# Side-chain replacements in a nanobody against a HicB family antitoxin

The starting design was a nanobody (VHH) of 121 residues for which modelling found no reliable placement on its target, a type II toxin-antitoxin system HicB family antitoxin from an Anaerolineae bacterium. The target sequence may represent just one domain of that protein.

Target: MSNAQEFVEGRRISLYKDENGYWIAEVPSLSGCATDGKTREETLERVKEAIELWIEAAHDHNEPIPKTF

Starting nanobody: QVQLVESGGGLVQAGGSLRLSCTASGYDDSISRMAWYRQAPGKERELVAAIGRFGATRYADSVKGRFTISRDNTKNTVSLQMDSLKPEDTAVYYCNARRSDSEEGTSEDFWGQGTQVTVSS

Predicted complex (target, then binder):
């Protein structure tokens, strides 16, 4: 059962805490876009960066940006 | 004012490893992310890896699982660990910094001189 669902940059984020106490954020609409962090707030900031970097790379390769869900 | 100095390039056999390093001077909060690009003769420059100010990373599909970008914020140094190297990885590798802002300097890129990486079969 997911404890939290959040949107960052208009995209759904799967955010949860692992057994070691680290927060994990995954972006289902962007393949391979995930990060972790020590606090919830740090992890949300990192996932915003991860999304931005993912999109930058897609534009560099002239690849379409997946629609949000 | 941002200046980037690369090091660590060289000749290595396929399957080998190299670690590239890039030290930034004149770096400030306006720099939104650091990256490594590469360009082989006759090919367009391509992104290899990028790392954000807060540590988020992005890799080209061709290098995922083999290359790792990292950042030492205390020394303004970004590194690229390159493992399981292939002849296809042969290129000049460039360190890049991107300024996040402004209308006067919007999307400003700073580049190092490049370091040659040659992977022999």
């Amino acid at each position: 059962m997911s404890n939290a669902q959040e949107f960052v940059e208009g995209r759904r984020i799967s955010l949860y805490k692992d057994e070691n106490g680290y927060w994990i954020a995954e972006v289902p609409s962007l393949s391979g876009c995930a990060t972790d962090g020590k606090t919830r707030e740090e992890t949300l900031e990192r996932v915003k960066e991860a999304i931005e970097l993912w999109i930058e790379a897609a534009h560099d390769h002239n690849e379409p940006i997946p629609k949000t869900f | 004012q941002v200046q980037l100095v690369e090091s660590g390039g060289g000749l290595v056999q396929a399957g080998g490893s190299l670690r590239l390093s890039c030290t930034a001077s004149g770096y400030d909060d306006s720099i939104s992310r650091m990256a490594w690009y590469r360009q082989a003769p006759g090919k367009e420059r391509e992104l290899v890896a990028a790392i954000g100010r807060f540590g988020a990373t992005r890799y080209a599909d061709s290098v995922k699982g083999r290359f790792t970008i990292s950042r030492d914020n205390t020394k303004n140094t970004v590194s690229l660990q390159m493992d399981s190297l292939k002849p296809e990885d042969t290129a000049v590798y460039y360190c890049n910094a991107r300024r996040s802002d402004s209308e006067e300097g919007t999307s400003e890129d700073f580049w190092g001189q490049g370091t040659q990486v040659t992977v022999s079969s």

All structures and binding effects described here were inferred by computation, and none was observed experimentally. Residues are numbered sequentially along each chain, not by an antibody numbering scheme. Each trial made one replacement in the nanobody and was compared with the parent, meaning the best design up to that point.

## Trial 1: p.Arg98Pro

Proline replaced Arg98 in the nanobody's CDR3, which had no assignable contacts because the parent lacked a settled pose. Predicted affinity for the target was reduced. The variant could not be placed either, so contacts offered no explanation. Proline removes a positive charge and restricts the backbone, and either change might have mattered.

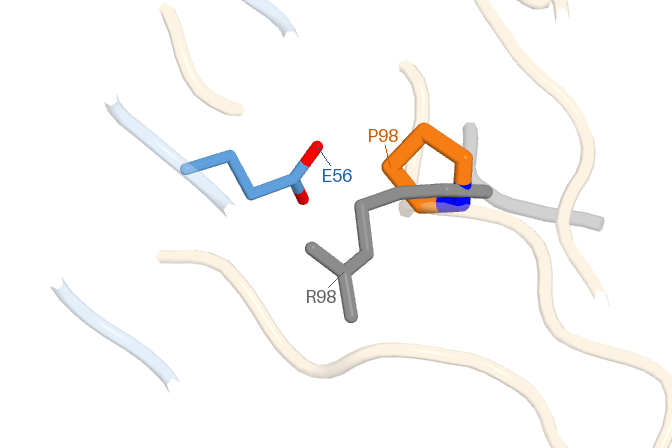
Close-up of p.Arg98Pro with target Glu56, showing the old side chain in gray, the new one in orange and the target in blue. In every panel, a dashed line is a polar contact in that particular model; the discussion ignores those that don't recur across predictions.

## Trial 2: p.Arg58Gly

Arg58 in CDR2, likewise without known partners, became glycine. Versus the parent, the variant was predicted to bind about equally well. Its position on the target remained uncertain. Losing the whole side chain cost nothing evident, suggesting that arginine had contributed little here.

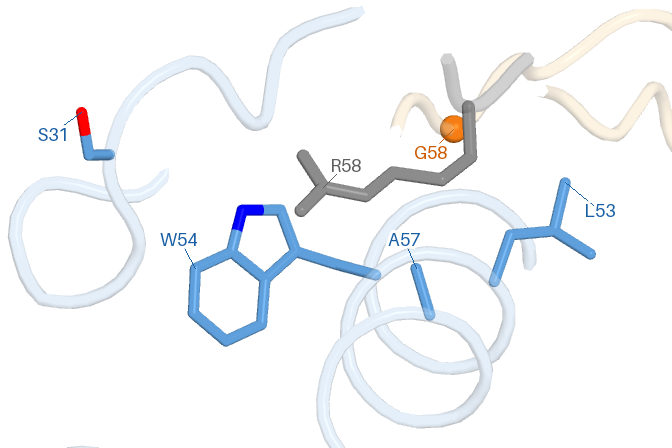
The p.Arg58Gly site with target Ser31, Leu53, Trp54 and Ala57.

## Trial 3: p.Arg98Lys

Lysine took the place of the nanobody's Arg98, whose contacts were still undefined. Carrying it, the nanobody was predicted to bind much like the parent. No dependable pose emerged. Unlike proline, lysine preserves a long, positively charged side chain and an ordinary backbone, which may be why it was tolerated.

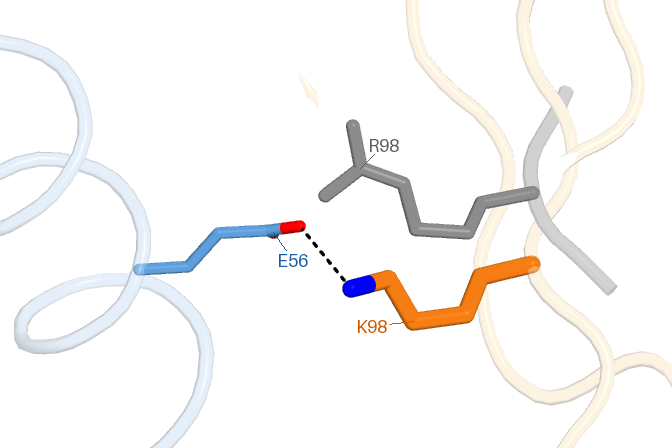
The p.Arg98Lys site with target Glu56.

## Trial 4: p.Gly55Gln

Gly55 in CDR2, with no established target contact, was changed to glutamine. The replacement spared predicted affinity. The complex stayed unresolved, and adding a neutral polar side chain appeared neither to help nor to hinder it.

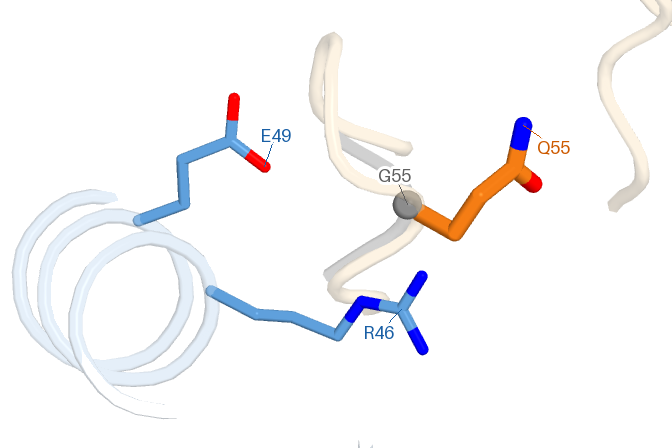
The p.Gly55Gln site with target Arg46 and Glu49.

## Trial 5: p.Arg53Ser

Arg53, another CDR2 residue with no identifiable partner, was shortened to serine. Against the target, this form was modelled as performing on a par with the parent. It too lacked a trustworthy placement, so the result was only weak evidence that the charge was dispensable.

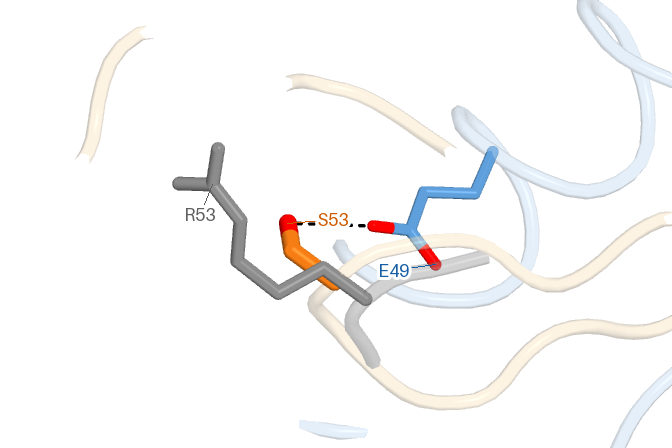
The p.Arg53Ser site with target Glu49.

## Trial 6: p.Gly55Glu

Glutamate was introduced at the nanobody's Gly55, still without defined contacts. Computed affinity was essentially unchanged. Again there was no clear binding arrangement, and a negative charge made no more difference than neutral glutamine had.

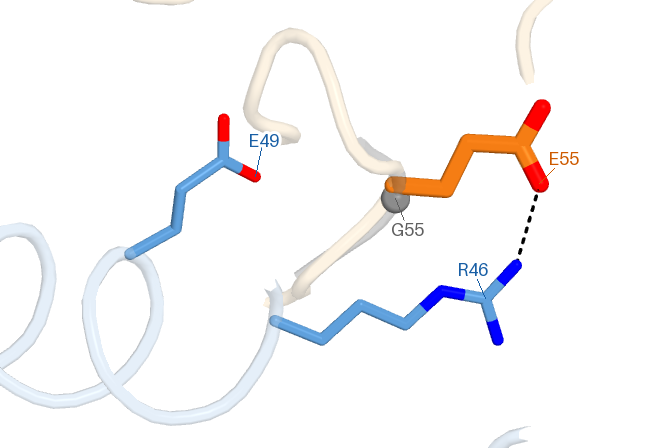
The p.Gly55Glu site with target Arg46 and Glu49.

## Trial 7: p.Arg58Trp

Tryptophan replaced the nanobody's Arg58, for which no contacts could be assigned. Versus the parent, the variant was predicted to bind far better, and it became the new parent.

The nanobody now had a defined pose, with Trp58 lying against target Leu53, Trp54, Ala57 and His61. These residues form a largely nonpolar, partly aromatic patch on a helix. A broad, rigid indole ring can cover such a surface in a way that neither flexible, charged arginine nor glycine can, which probably gave the nanobody its anchor.

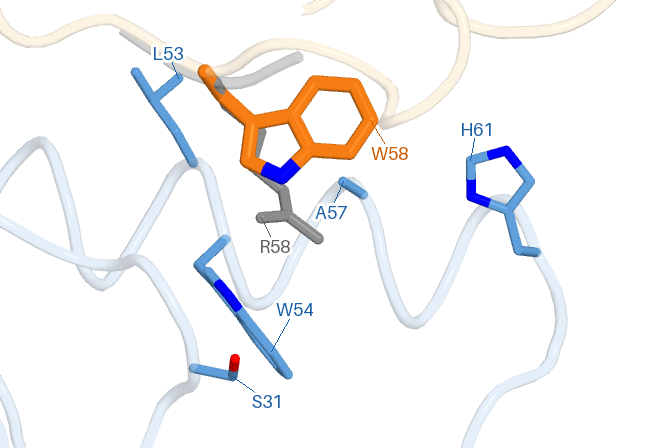
The p.Arg58Trp site with target Ser31, Leu53, Trp54, Ala57 and His61.

## Trial 8: p.Phe54Leu

Phe54 in CDR2 was changed to leucine. It had rested against target Glu45 and Glu49, with backbone hydrogen bonds to target Arg46 and Glu49. Carrying leucine, the nanobody was predicted to be a stronger binder than the parent, and the replacement was kept.

Leu54 made the same contacts, while nanobody Tyr37 newly touched target Asp60. The contacts did not clearly explain the gain. A smaller aliphatic group may simply have fitted against the glutamates' carbon stems more easily than a flat ring.

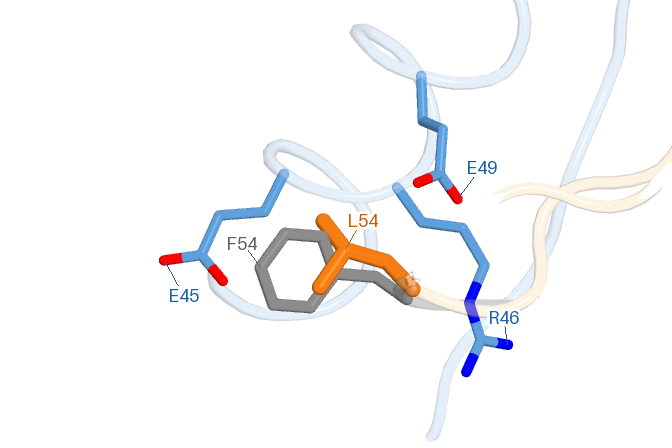
The p.Phe54Leu site with target Glu45, Arg46 and Glu49.

## Trial 9: p.Ala56Tyr

Tyrosine replaced Ala56 in CDR2, which had nestled against target Glu49 and Ala50 and made a backbone hydrogen bond to that glutamate. The replacement compromised predicted affinity and was dropped.

Tyr56 retained those contacts and also reached target Leu53. Elsewhere, nanobody Arg33 formed a salt bridge with target Asp60, and nanobody Leu47 gained a contact with that aspartate and a backbone hydrogen bond to target His61. Nanobody Tyr37 lost touch with target Asp60. The bulky ring may have pushed the nanobody into a less comfortable position, despite the added contacts.

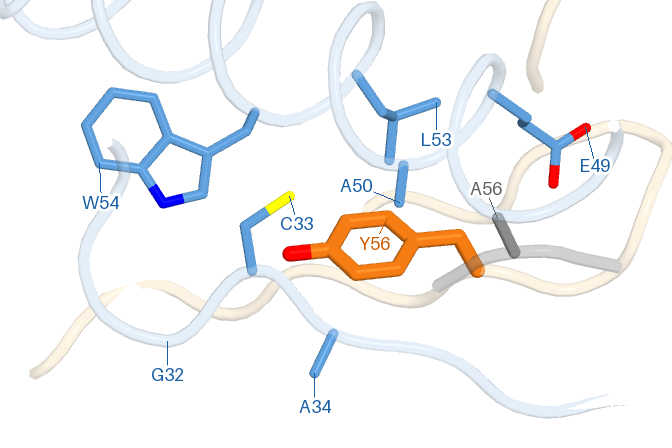
The p.Ala56Tyr site with target residues including Ala34, Glu49, Ala50, Leu53 and Trp54.

## Trial 10: p.Ala56Leu

The nanobody's Ala56, backbone-bonded to target Glu49 and close against target Ala50, was next changed to leucine. Against the target, this form was predicted to perform far worse than the parent, and it could no longer be reliably placed.

With both larger residues unfavorable, the site probably had little room beyond a methyl group. Size alone did not explain why leucine fared worse than tyrosine, though its branched shape may have been harder to accommodate than a flat ring.

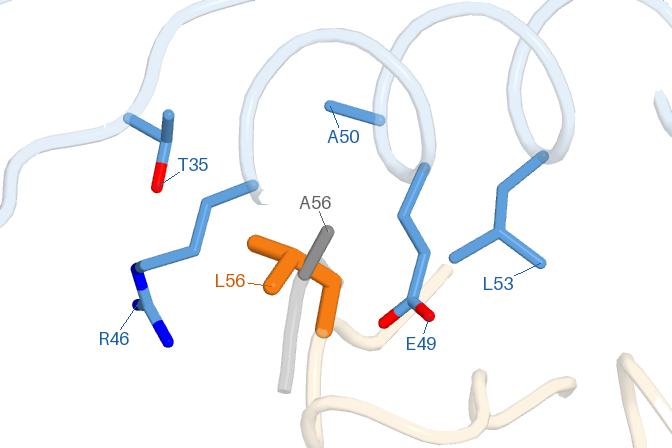
The p.Ala56Leu site with target Thr35, Arg46, Glu49, Ala50 and Leu53.

## Trial 11: p.Arg53Lys

Lysine replaced the nanobody's Arg53, which had engaged target Glu49 through a backbone hydrogen bond. Predicted affinity was about the same, so the parent stood.

Lys53 kept the bond, consistent with an interaction that did not depend on the side chain. The contact between nanobody Tyr37 and target Asp60 disappeared without evident cost, suggesting that it was peripheral.

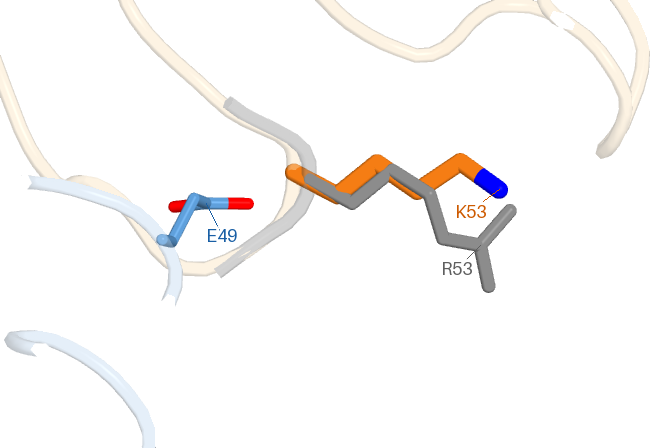
The p.Arg53Lys site with target Glu49.

## Trial 12: p.Arg98Trp

The nanobody's Arg98, which in this parent formed a salt bridge with target Glu56, became tryptophan. Versus the parent, the variant was predicted to bind worse.

Trp98 found no lasting contact with the target, and nanobody Tyr37 again left target Asp60. Loss of the charge pair was the likely cause. That reading also fitted the earlier tolerance of lysine and the penalty for proline, although those were tested before there was a pose.

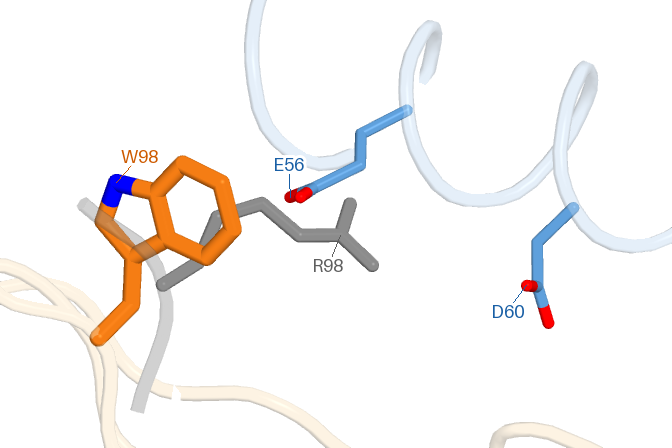
The p.Arg98Trp site with target Glu56 and Asp60.

## Trial 13: p.Gly55Arg

Arginine was placed at the nanobody's Gly55, which had made a backbone hydrogen bond to target Glu49. Carrying it, the nanobody was expected to be much the same binder as the parent, and it was not adopted.

Arg55 preserved the bond but formed no salt bridge, while the contact of nanobody Tyr37 with target Asp60 lapsed. A positive charge near an acidic residue apparently earned nothing without actually pairing with it.

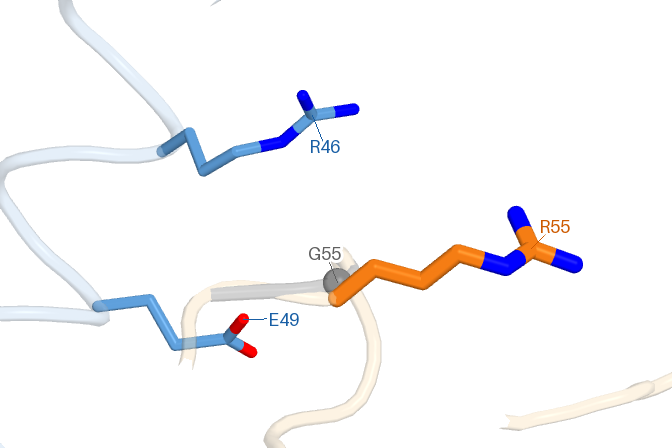
The p.Gly55Arg site with target Arg46 and Glu49.

## Trial 14: p.Ala50Leu

Leucine replaced Ala50 in CDR2, which had only grazed target Leu53. The replacement boosted predicted affinity and was carried forward alongside Trp58 and Leu54.

Leu50 sat against target Leu53 and Glu56. Nanobody Arg33 also came to rest on target Glu56, and nanobody Leu47 met target Asp60 as nanobody Tyr37 lost it. The longer nonpolar side chain probably filled a gap that alanine had left over the target's leucine.

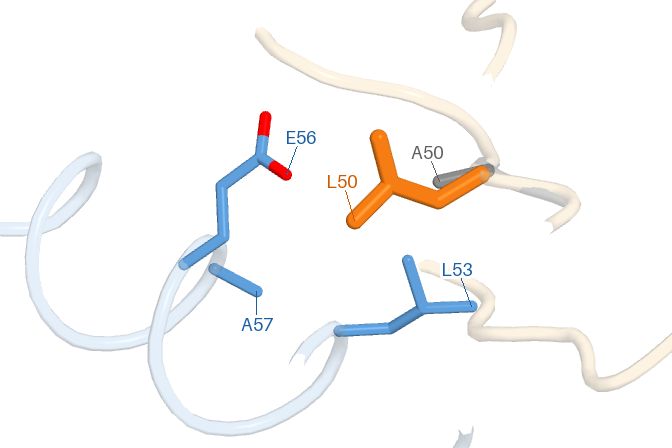
The p.Ala50Leu site with target Leu53, Glu56 and Ala57.

## Trial 15: p.Leu50His

The nanobody's new Leu50, in contact with target Leu53 and Glu56, was changed to histidine. Against the target, this form was computed to perform worse than the parent, so leucine stayed.

His50 still touched target Leu53 and hydrogen-bonded to its backbone, but no longer reached target Glu56. The contacts of nanobody Arg33 with target Glu56 and nanobody Leu47 with target Asp60 were also lost. The new hydrogen bond seemingly did not repay the cost of burying a polar ring and giving up leucine's fit.

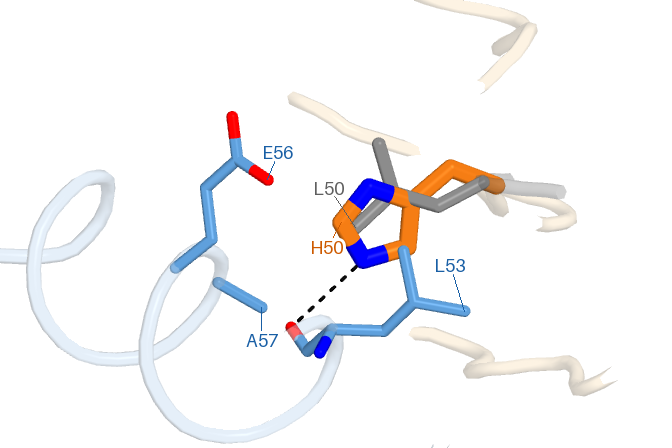
The p.Leu50His site with target Leu53, Glu56 and Ala57.

## Trial 16: p.Ile51Leu

Ile51 in CDR2, which had merely brushed target Leu53, became leucine. Modelled affinity was effectively unchanged, and isoleucine was retained. Leu51 made the same marginal contact, so exchanging these similar hydrophobic residues probably altered little that the target encountered.

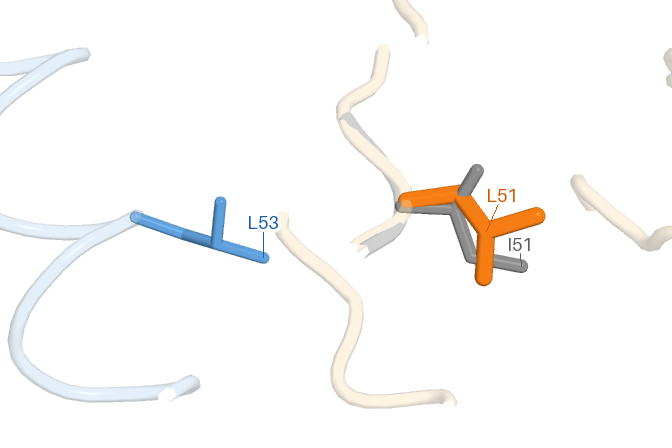
The p.Ile51Leu site with target Leu53.

## Trial 17: p.Gly55Leu

Leucine was tried at the nanobody's Gly55, whose link to the target was its backbone hydrogen bond to Glu49. Versus the parent, the variant was predicted to bind about as well, and was not kept.

Leu55 maintained the bond and added nothing. Neutral polar, acidic, basic and hydrophobic side chains had now all made little difference here, suggesting that they pointed away from the interface.

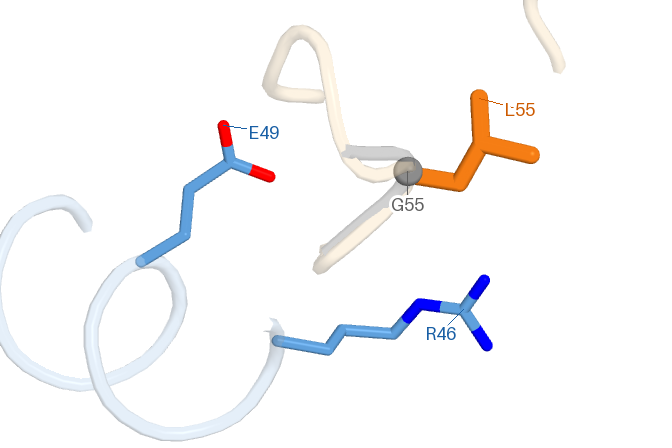
The p.Gly55Leu site with target Arg46 and Glu49.

## Trial 18: p.Ser100Glu

Glutamate replaced Ser100 in CDR3, which had no persistent target contact. Carrying it, the nanobody was predicted to bind no differently from the parent, which remained in place. Glu100 did not engage the target either, and its charge was probably too distant to matter.

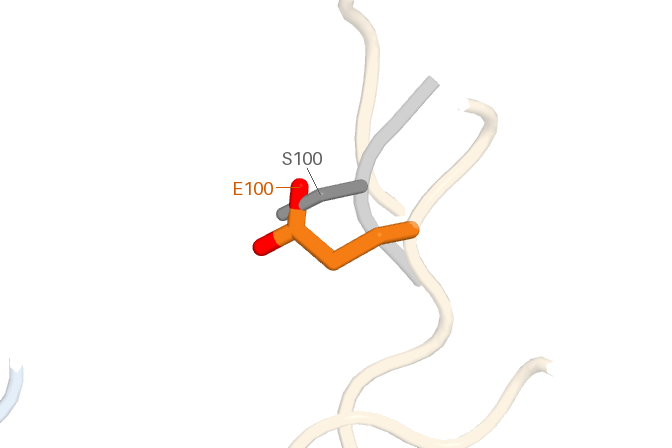
The p.Ser100Glu site, with no target residue close enough to be drawn.

## Trial 19: p.Gly52Pro

Proline replaced Gly52 in CDR2, which had lightly touched target Glu49 and Leu53. The replacement severely compromised predicted affinity and was discarded.

The variant had no credible pose. Proline adds bulk, removes the backbone NH and excludes many conformations open to glycine. It may therefore have crowded the helix or distorted the adjoining nanobody residues 53 to 56, whose backbone held target Glu49.

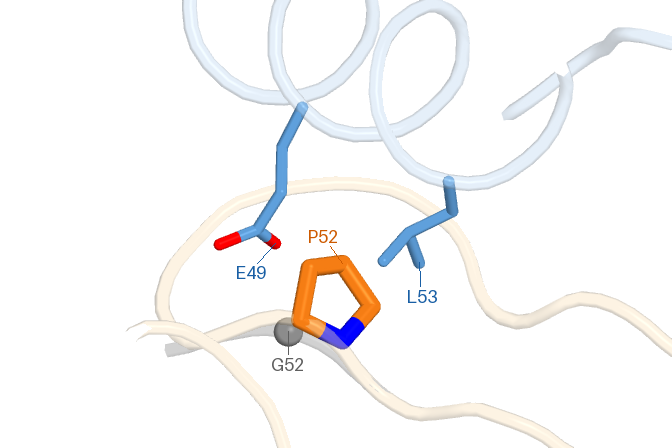
The p.Gly52Pro variant laid onto the parent's pose, with target Glu49 and Leu53.

## The resulting design

The best design came from trial 14 and combined p.Ala50Leu, p.Phe54Leu and p.Arg58Trp. It was predicted to bind far better than the starting nanobody, although confidence in its modelled interface was only moderate.

Final nanobody: QVQLVESGGGLVQAGGSLRLSCTASGYDDSISRMAWYRQAPGKERELVALIGRLGATWYADSVKGRFTISRDNTKNTVSLQMDSLKPEDTAVYYCNARRSDSEEGTSEDFWGQGTQVTVSS

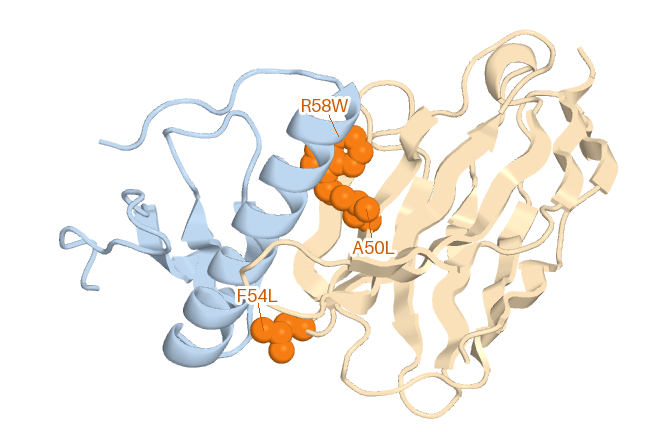
The whole final complex, with the target in pale blue, the nanobody in pale orange and the side chains that differ from the start as orange spheres.

## What this target wants from a binder

The predictions favored covering the target's helical face from Glu45 to His61, mainly with CDR2. The largest gain came from tryptophan at nanobody position 58, which in the final model lay on target Trp54, Ala57 and His61. Beside it, position 50 did best with leucine over target Leu53 and Glu56, alanine apparently being too short and histidine too polar. At nanobody position 54, leucine was preferred to phenylalanine against target Glu45 and Glu49.

The models also favored preserving the backbone of nanobody residues 53 to 56, which hydrogen-bonded to target Glu49 and, from position 54, to target Arg46. That meant keeping Gly52 and the small Ala56. A positive side chain was preferred at nanobody position 98, where arginine paired with target Glu56. Nanobody Arg33 also formed a salt bridge with that glutamate, and framework Leu47 rested on target Ala57 and Asp60, but neither was varied.

The predictions argued against proline at nanobody position 52, bulk at 56, a polar ring at 50 and loss of the charge at 98. The replacements tried at positions 51, 53, 55 and 100 were tolerated but offered no predicted gain.